The target was the YopX protein of Myroides odoratus.

Target sequence: MIQANEVRIGNWIEYDNRFFQIDTIAEVFPTLNTGEFGIGVVDWNNIKPIELTEERLLQCGFIIRTQDDDAFAEYHHNGIFFKSTVFDVTEKCSVLVIIGLGKIEVHYLHQLQNLYFALTGKELEINL

Starting minibinder: MFEVGKEYNENQLIQFGSLPILSIRILEILEEDPEKNIVLATVLLRYIDKNGETKTTVIIIRPKLKQ

All structures and binding effects described here were computed, and none was measured.

## Round 1

With Phe16→Tyr, Lys50→His and Arg62→Met in the binder, affinity was predicted to fall sharply. In the starting design, Phe16 sat in a loop against a largely aromatic target patch including Tyr15, Phe20 and Phe37. Lys50, in another loop, touched target Asp43, and Arg62 on strand 4 formed a salt bridge with target Asp23. The variant could not be placed reliably, so the added hydroxyl and the lost charges all remained suspects. The starting design stayed as the baseline.

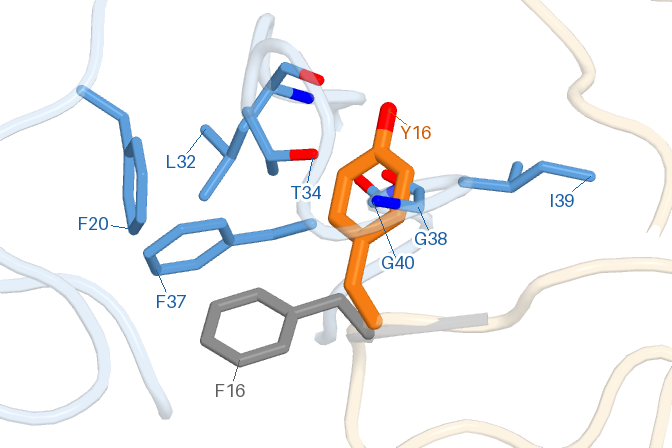
Phe16→Tyr laid onto the earlier pose, with the old side chain gray, the new one orange, and target residues including Phe20, Thr34 and Phe37 blue. Only one of the repeated predictions is pictured each time, with dashes for its possible hydrogen bonds; the text goes by what most predictions agree on, which may be fewer bonds.

## Round 2

According to the structural model, Leu45→Phe and Arg62→Tyr greatly decreased binding. Leu45 on binder strand 3 had rested against target Phe29, while Arg62 had reached target Asp23 and Asn33. No trustworthy complex emerged. Tyrosine cannot supply arginine's charge, and phenylalanine may have crowded target Phe29. Neither was kept.

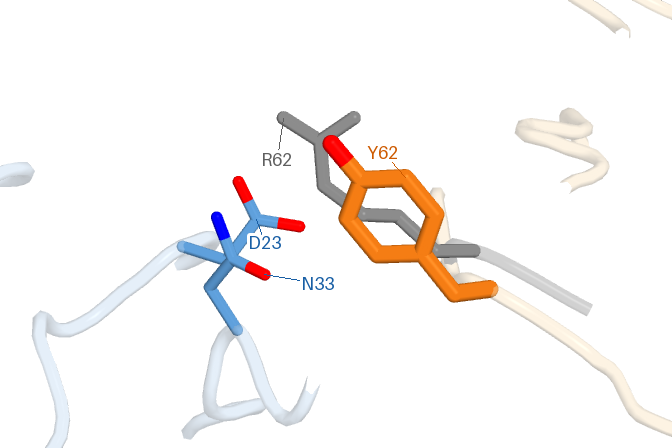
Arg62→Tyr beside target Asp23 and Asn33.

## Round 3

Lys50→Ala, Ile60→Lys and Arg62→Lys made for a far worse predicted binder and were dropped. Ile60 on binder strand 4 had lain against target Thr24 and hydrogen-bonded to it through its backbone. The variant had no dependable pose even though position 62 stayed positive. Lysine may lack the reach and geometry that target Asp23 requires, but the other substitutions could also have been responsible.

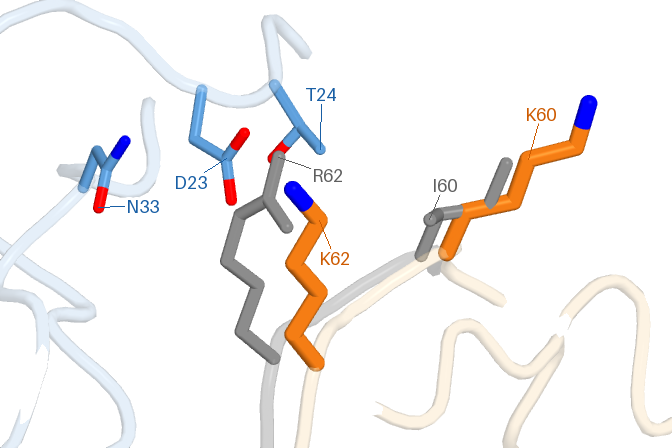
Arg62→Lys and Ile60→Lys with target Asp23, Thr24 and Asn33.

## Round 4

Our model suggested that Ile21→Val, Lys50→Met and Arg62→Ala severely hindered recognition of the target. The binder's loop residue Ile21 had made hydrophobic contact with target Ile39 and Val41. Valine offers less surface there, and alanine cannot pair with target Asp23. Either might have mattered, but the binding mode was too uncertain to tell. The baseline was unchanged.

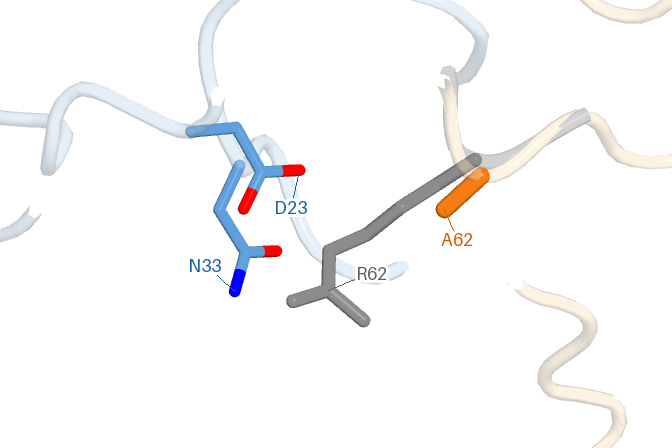
Arg62→Ala laid onto the earlier pose, near target Asp23 and Asn33.

## Round 5

Owing to Ile14→Leu and Gly17→Ile, the modelled complex weakened greatly. In the binder loop, Leu14 preserved the old contacts and added target Phe37. Ile17 reached target Tyr15 and Phe20 but lost glycine's backbone hydrogen bond to target Ile39, while binder Phe16 lost its hold on target Tyr15 and Asp16. A side chain at 17 probably competed with Phe16 for the same patch. The pair was discarded.

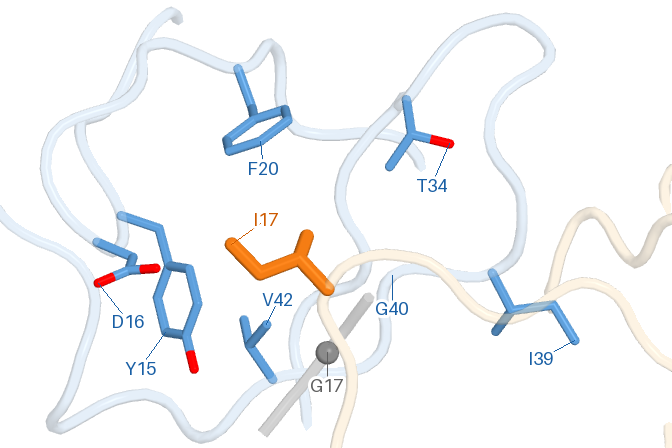
Gly17→Ile among target Tyr15, Phe20 and Ile39.

## Round 6

Put simply, Leu19→Ile, Leu40→Met and Leu45→Met were predicted to make the binder stick more tightly. Ile19 kept the loop's contacts with target Phe29 and Val41 through Asp43, including a backbone hydrogen bond to Val41. On strand 3, Met40 grazed target Asp23, where leucine had made no lasting contact, and Met45 reached target Val41 as well as Phe29.

Elsewhere, binder Ile59 gained target Thr31, while binder Ile21, Lys50 and Thr57 lost target Val41, Asp43 and Phe29, respectively. Flexible Met45 may have fitted the hydrophobic surface better, though its effect was not isolated. All three substitutions entered the baseline.

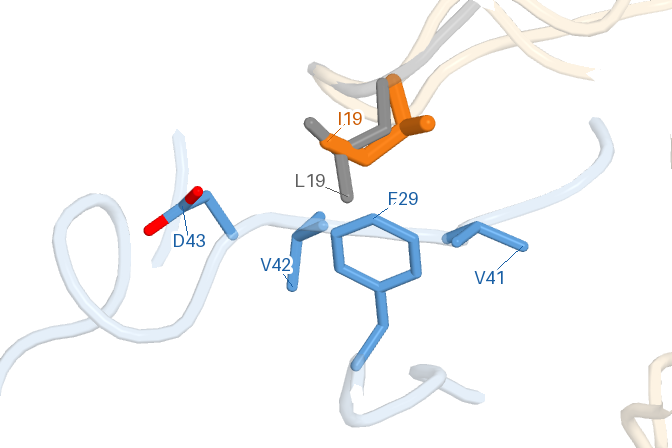
Leu19→Ile with target Phe29, Val41, Val42 and Asp43.

## Round 7

With Phe16→Ser and Gly17→Val, affinity was expected to decrease. Ser16 hydrogen-bonded to the backbone of target Phe37 but gave up the ring's broad packing. Val17 took over part of that surface, touching target Tyr15, Phe20, Thr34 and Phe37. Both positions lost their backbone bonds to target Ile39, and binder Ser18 lost target Tyr15 and Val41. The replacement packing apparently could not make up for the disturbed loop, and the baseline stood.

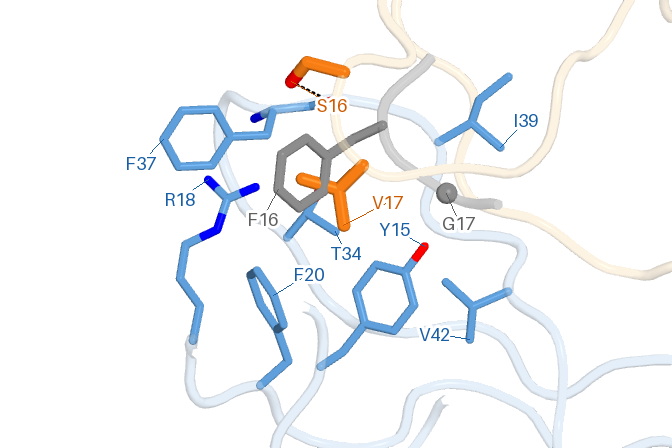
Phe16→Ser and Gly17→Val near target Tyr15, Phe20, Phe37 and Ile39.

## Round 8

According to the structural model, Val58→Pro and Ile59→Asn increased binding. On binder strand 4, Val58 had made no persistent contact, whereas Pro58 brushed target Ala26 and Glu27. Asn59 traded isoleucine's packing against target Phe29, Thr31 and Val41 for faint contacts with those residues, Thr24 and Ala26. Binder Ser18 gained packing against target Asn46, Ile21 regained target Val41, and Phe16 lost target Asp16.

The local contacts did not readily explain the gain, although a reshaped strand may have let the loop seat better. Both substitutions were carried forward.

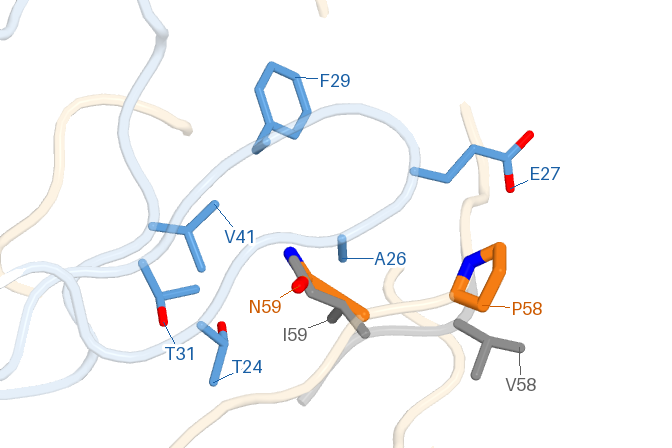
Ile59→Asn and Val58→Pro with target Ala26, Glu27, Phe29 and Thr31.

## Round 9

Against the target, Thr57→Val and Pro58→Glu made for a worse binder in the prediction. Thr57 had lightly touched target Glu27 and Val28, and Pro58 target Ala26 and Glu27. Neither replacement held a contact, and new packing by binder Phe16, Met40 and Arg62 did not compensate. Glutamate may have been repelled by target Glu27, or proline's rigidity may have been missed. The pair was not adopted.

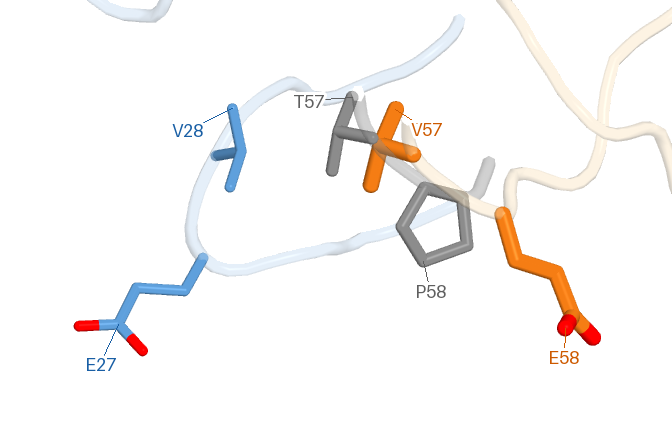
Thr57→Val and Pro58→Glu beside target Glu27 and Val28.

## Round 10

Our model suggested that Phe16→Ile and Ser18→Thr strongly hindered recognition. Binder Ser18 had hydrogen-bonded with target Tyr15, Val41, Asp43 and Asn46, close to where Phe16 met the aromatic patch. Both replacements branch near the backbone and may have strained this closely fitted loop, but there was no credible pose to inspect. The baseline held.

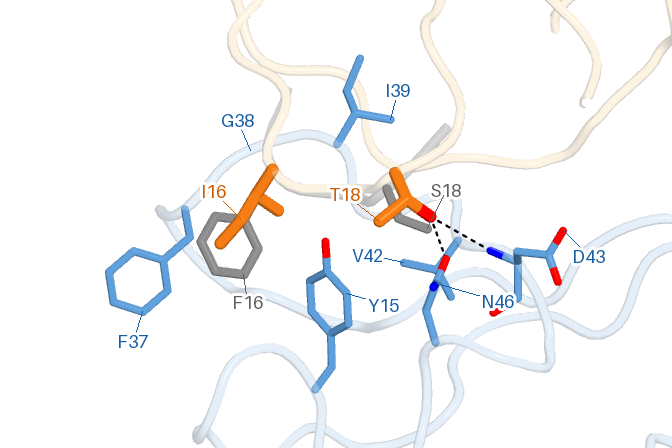
Phe16→Ile and Ser18→Thr with target Tyr15, Phe37, Asp43 and Asn46.

## Round 11

Owing to Ile38→Ser, Ile61→Val and Pro63→Gly, the computed complex strengthened. Position 38 on binder strand 3 had no stable target contact before or after. On strand 4, Val61 still rested on target Ile39, and Gly63 skimmed it as proline had.

The contact changes lay elsewhere. Binder Lys64 gained a salt bridge to target Glu36, and Gly17 switched its backbone hydrogen bond from target Ile39 to Tyr15. Phe16 lost target Gly38, and Arg62 lost packing against target Asp23 but kept the salt bridge. Glycine's flexibility may have helped neighbouring Lys64 reach its partner, though the three substitutions could not be separated. All joined the baseline.

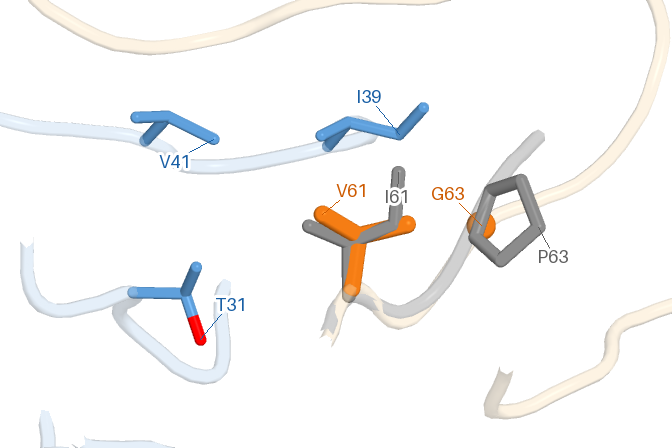
Ile61→Val and Pro63→Gly near target Thr31, Ile39 and Val41.

## Round 12

Gln15→Pro, Met45→Leu and Asn59→Ile made the binder stick far less tightly in the model and were rejected. Gln15 in the loop had skimmed target Phe37 through Ile39, Met45 had covered target Phe29 and Val41, and Asn59 had met target Ala26. The variant found no convincing placement. Since Leu45 and Ile59 had both allowed a bound pose in the starting design, suspicion fell on proline, which restricts the backbone and removes its amide hydrogen.

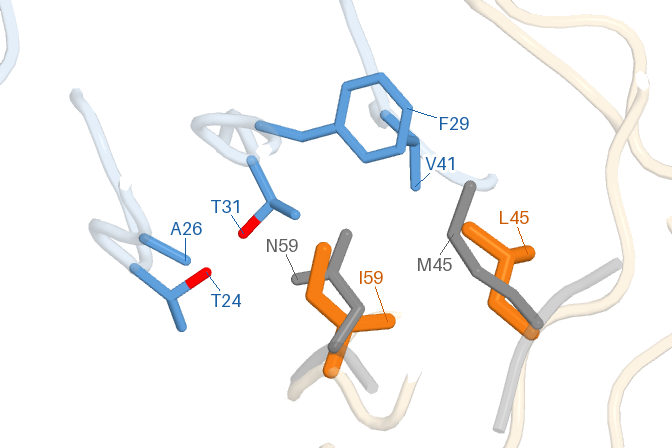
Asn59→Ile and Met45→Leu with target Ala26, Phe29 and Val41.

## Round 13

With Ile14→Gln, Phe16→Ile and Ser18→Thr, predicted affinity dropped steeply. Gln14 added a hydrogen bond to the backbone of target Glu36 and contact with Phe37. Ile16 retained target Thr34 and Phe37 but lost Tyr15, Arg18 and Phe20. Thr18 lost the backbone bond to target Val41, and binder Gly17 its bond to target Tyr15. Poorer coverage of the aromatic patch and looser backbone pairing probably outweighed the additions. None was retained.

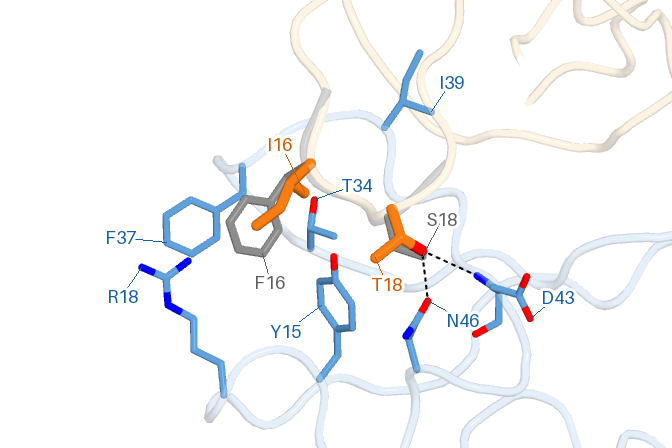
Phe16→Ile and Ser18→Thr near target Tyr15, Arg18, Thr34, Phe37 and Asn46.

## Round 14

According to the structural model, Tyr47→Met, Ile60→Leu and Arg62→Phe sharply decreased binding. Tyr47 on binder strand 3 had leaned on target Phe29, and Ile60 on target Thr24. The variant's position was unresolved. Removing an aromatic partner for target Phe29 and the charge facing target Asp23 were both plausible causes. The baseline stayed.

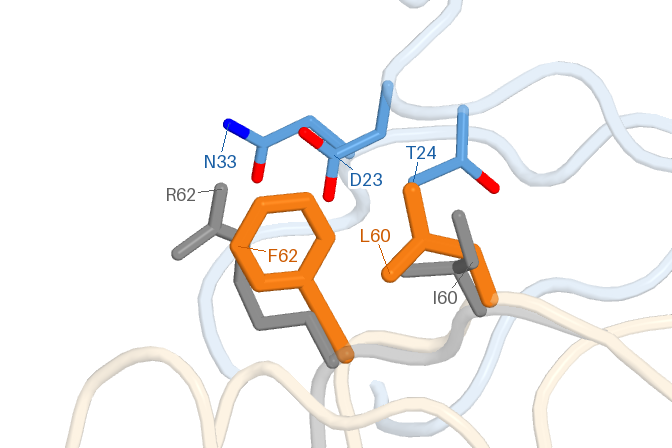
Ile60→Leu and Arg62→Phe laid onto the earlier pose, with target Asp23, Thr24 and Asn33.

## Round 15

Phe16→Met and Arg62→Glu made for a much worse predicted binder, with no reliable bound arrangement. Methionine is hydrophobic but lacks the flat ring that had met target Tyr15, Phe20 and Phe37. Glutamate would put a negative charge opposite target Asp23, probably turning attraction into repulsion. Both were set aside.

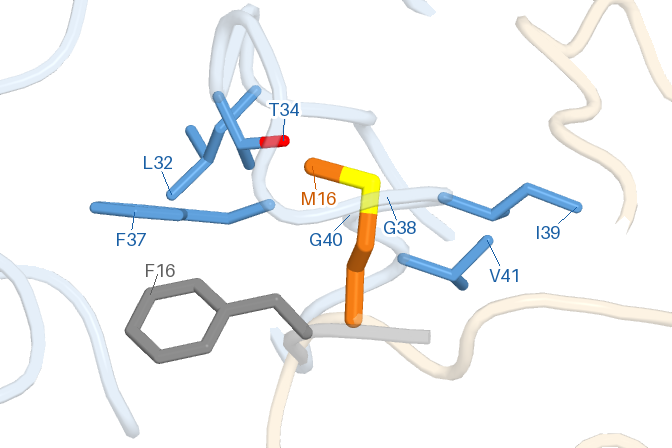
Phe16→Met laid onto the earlier pose, near target Thr34, Phe37 and Ile39.

## Round 16

Our model suggested that Gln15→Ser, Phe16→Pro and Asn59→Ile badly hindered recognition. Ser15 only grazed target Ile39. Pro16 lay against target Phe37 through Ile39, without phenylalanine's packing on Tyr15, Arg18, Phe20 and Thr34 or its backbone bond to Ile39. Ile59 recovered target Phe29, Thr31 and Val41, but binder Lys64 lost its salt bridge and Gly17 its hydrogen bond. Disruption of the loop seemed the likeliest cause, and the baseline was kept.

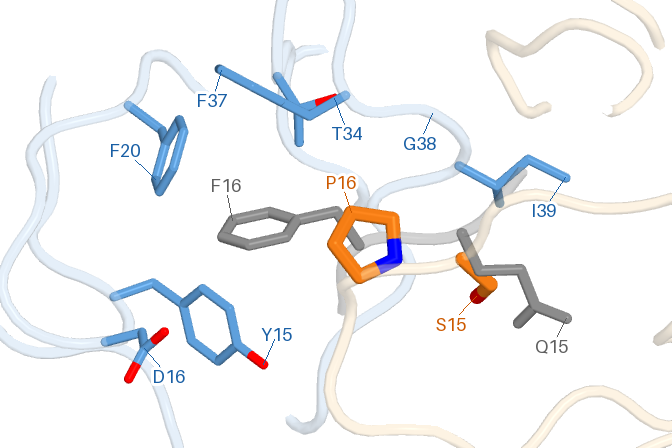
Phe16→Pro and Gln15→Ser with target Tyr15, Phe20, Phe37 and Ile39.

## Round 17

Owing to Ser18→Thr, Ser38→Arg and Asn59→Ile, the predicted complex weakened greatly. Thr18 kept most of serine's contacts, but both it and binder Gly17 lost their backbone bonds to target Tyr15. Arg38 newly reached target Gly35, Ile59 exchanged target Ala26 for Phe29, Thr31 and Val41, and binder Phe16 and Gly17 regained earlier hydrogen bonds. With gains alongside the losses, the contacts did not account for so large a decline. The variant was dropped.

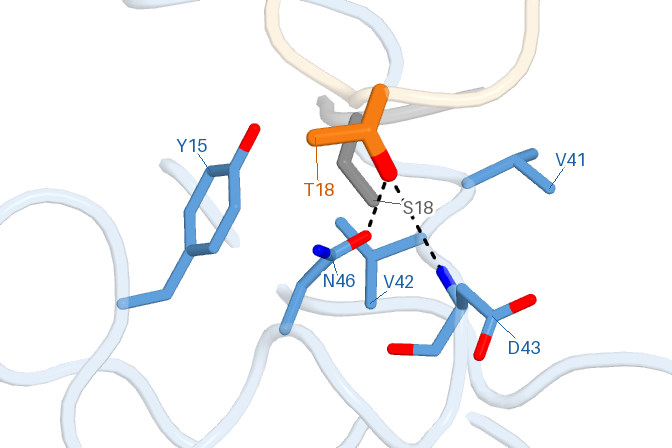
Ser18→Thr among target Tyr15, Val41, Asp43 and Asn46.

## Round 18

Put simply, Tyr47→Trp, Lys50→Met and Arg62→Met were expected to make the binder stick far less tightly. No well-defined complex was obtained. Binder Lys50 no longer had a consistent target contact, so the missing salt bridge to target Asp23 or the larger ring beside target Phe29 seemed more likely explanations. The baseline was unchanged.

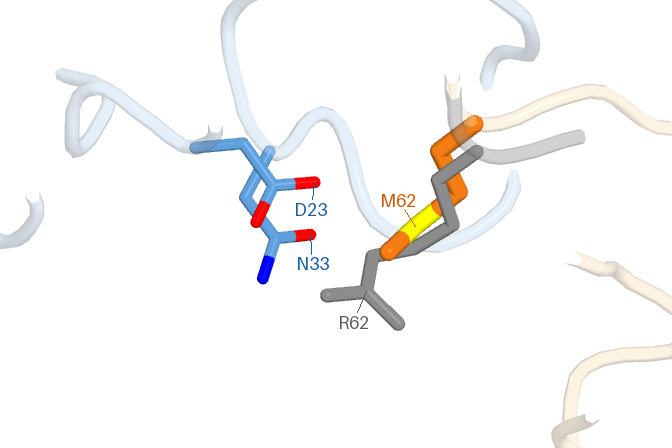
Arg62→Met laid onto the earlier pose, beside target Asp23 and Asn33.

## What the predictions favor

The best design was the baseline from round 11, predicted to bind far better than the start. It carried Leu19→Ile, Ile38→Ser, Leu40→Met, Leu45→Met, Val58→Pro, Ile59→Asn, Ile61→Val and Pro63→Gly.

Final sequence: MFEVGKEYNENQLIQFGSIPILSIRILEILEEDPEKNSVMATVLMRYIDKNGETKTTPNIVRGKLKQ

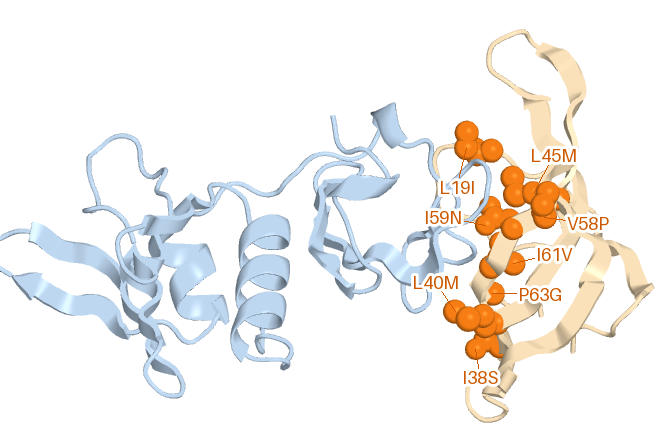
The final complex, with the target pale blue, the binder pale orange and side chains that differ from the start as orange spheres.

Substitutions always came in groups, so preferences at single positions are inferences. The predictions favored a binder loop whose backbone paired with target Ile39 through Ile14 and Phe16, and with target Val41 through Ser18 and Ile19. Within it, they favored phenylalanine at 16 for the aromatic patch, glycine at 17 to leave that ring room, and a small serine at 18 to hydrogen-bond with target Asp43 and Asn46.

The target's hydrophobic Phe29, Ile39 and Val41 were best served by binder Ile19, Ile21, Met45, Tyr47 and Val61, with Met40 and Ile60 covering target Thr24. Positive side chains, Arg62 and Lys64, paired with target Asp23 and Glu36. Binder Pro58 and Asn59 were favored despite their modest contacts, and every variant restoring isoleucine at 59 fared far worse, even where it packed more extensively.

The predictions argued against replacing binder Phe16, putting a branched side chain at 17, using threonine at 18, introducing proline at 15 or 16, or placing an acidic residue near target Asp23 or Glu27. Most consistently, they favored keeping Arg62: no variant lacking it, even the one with lysine, could be reliably placed on the target.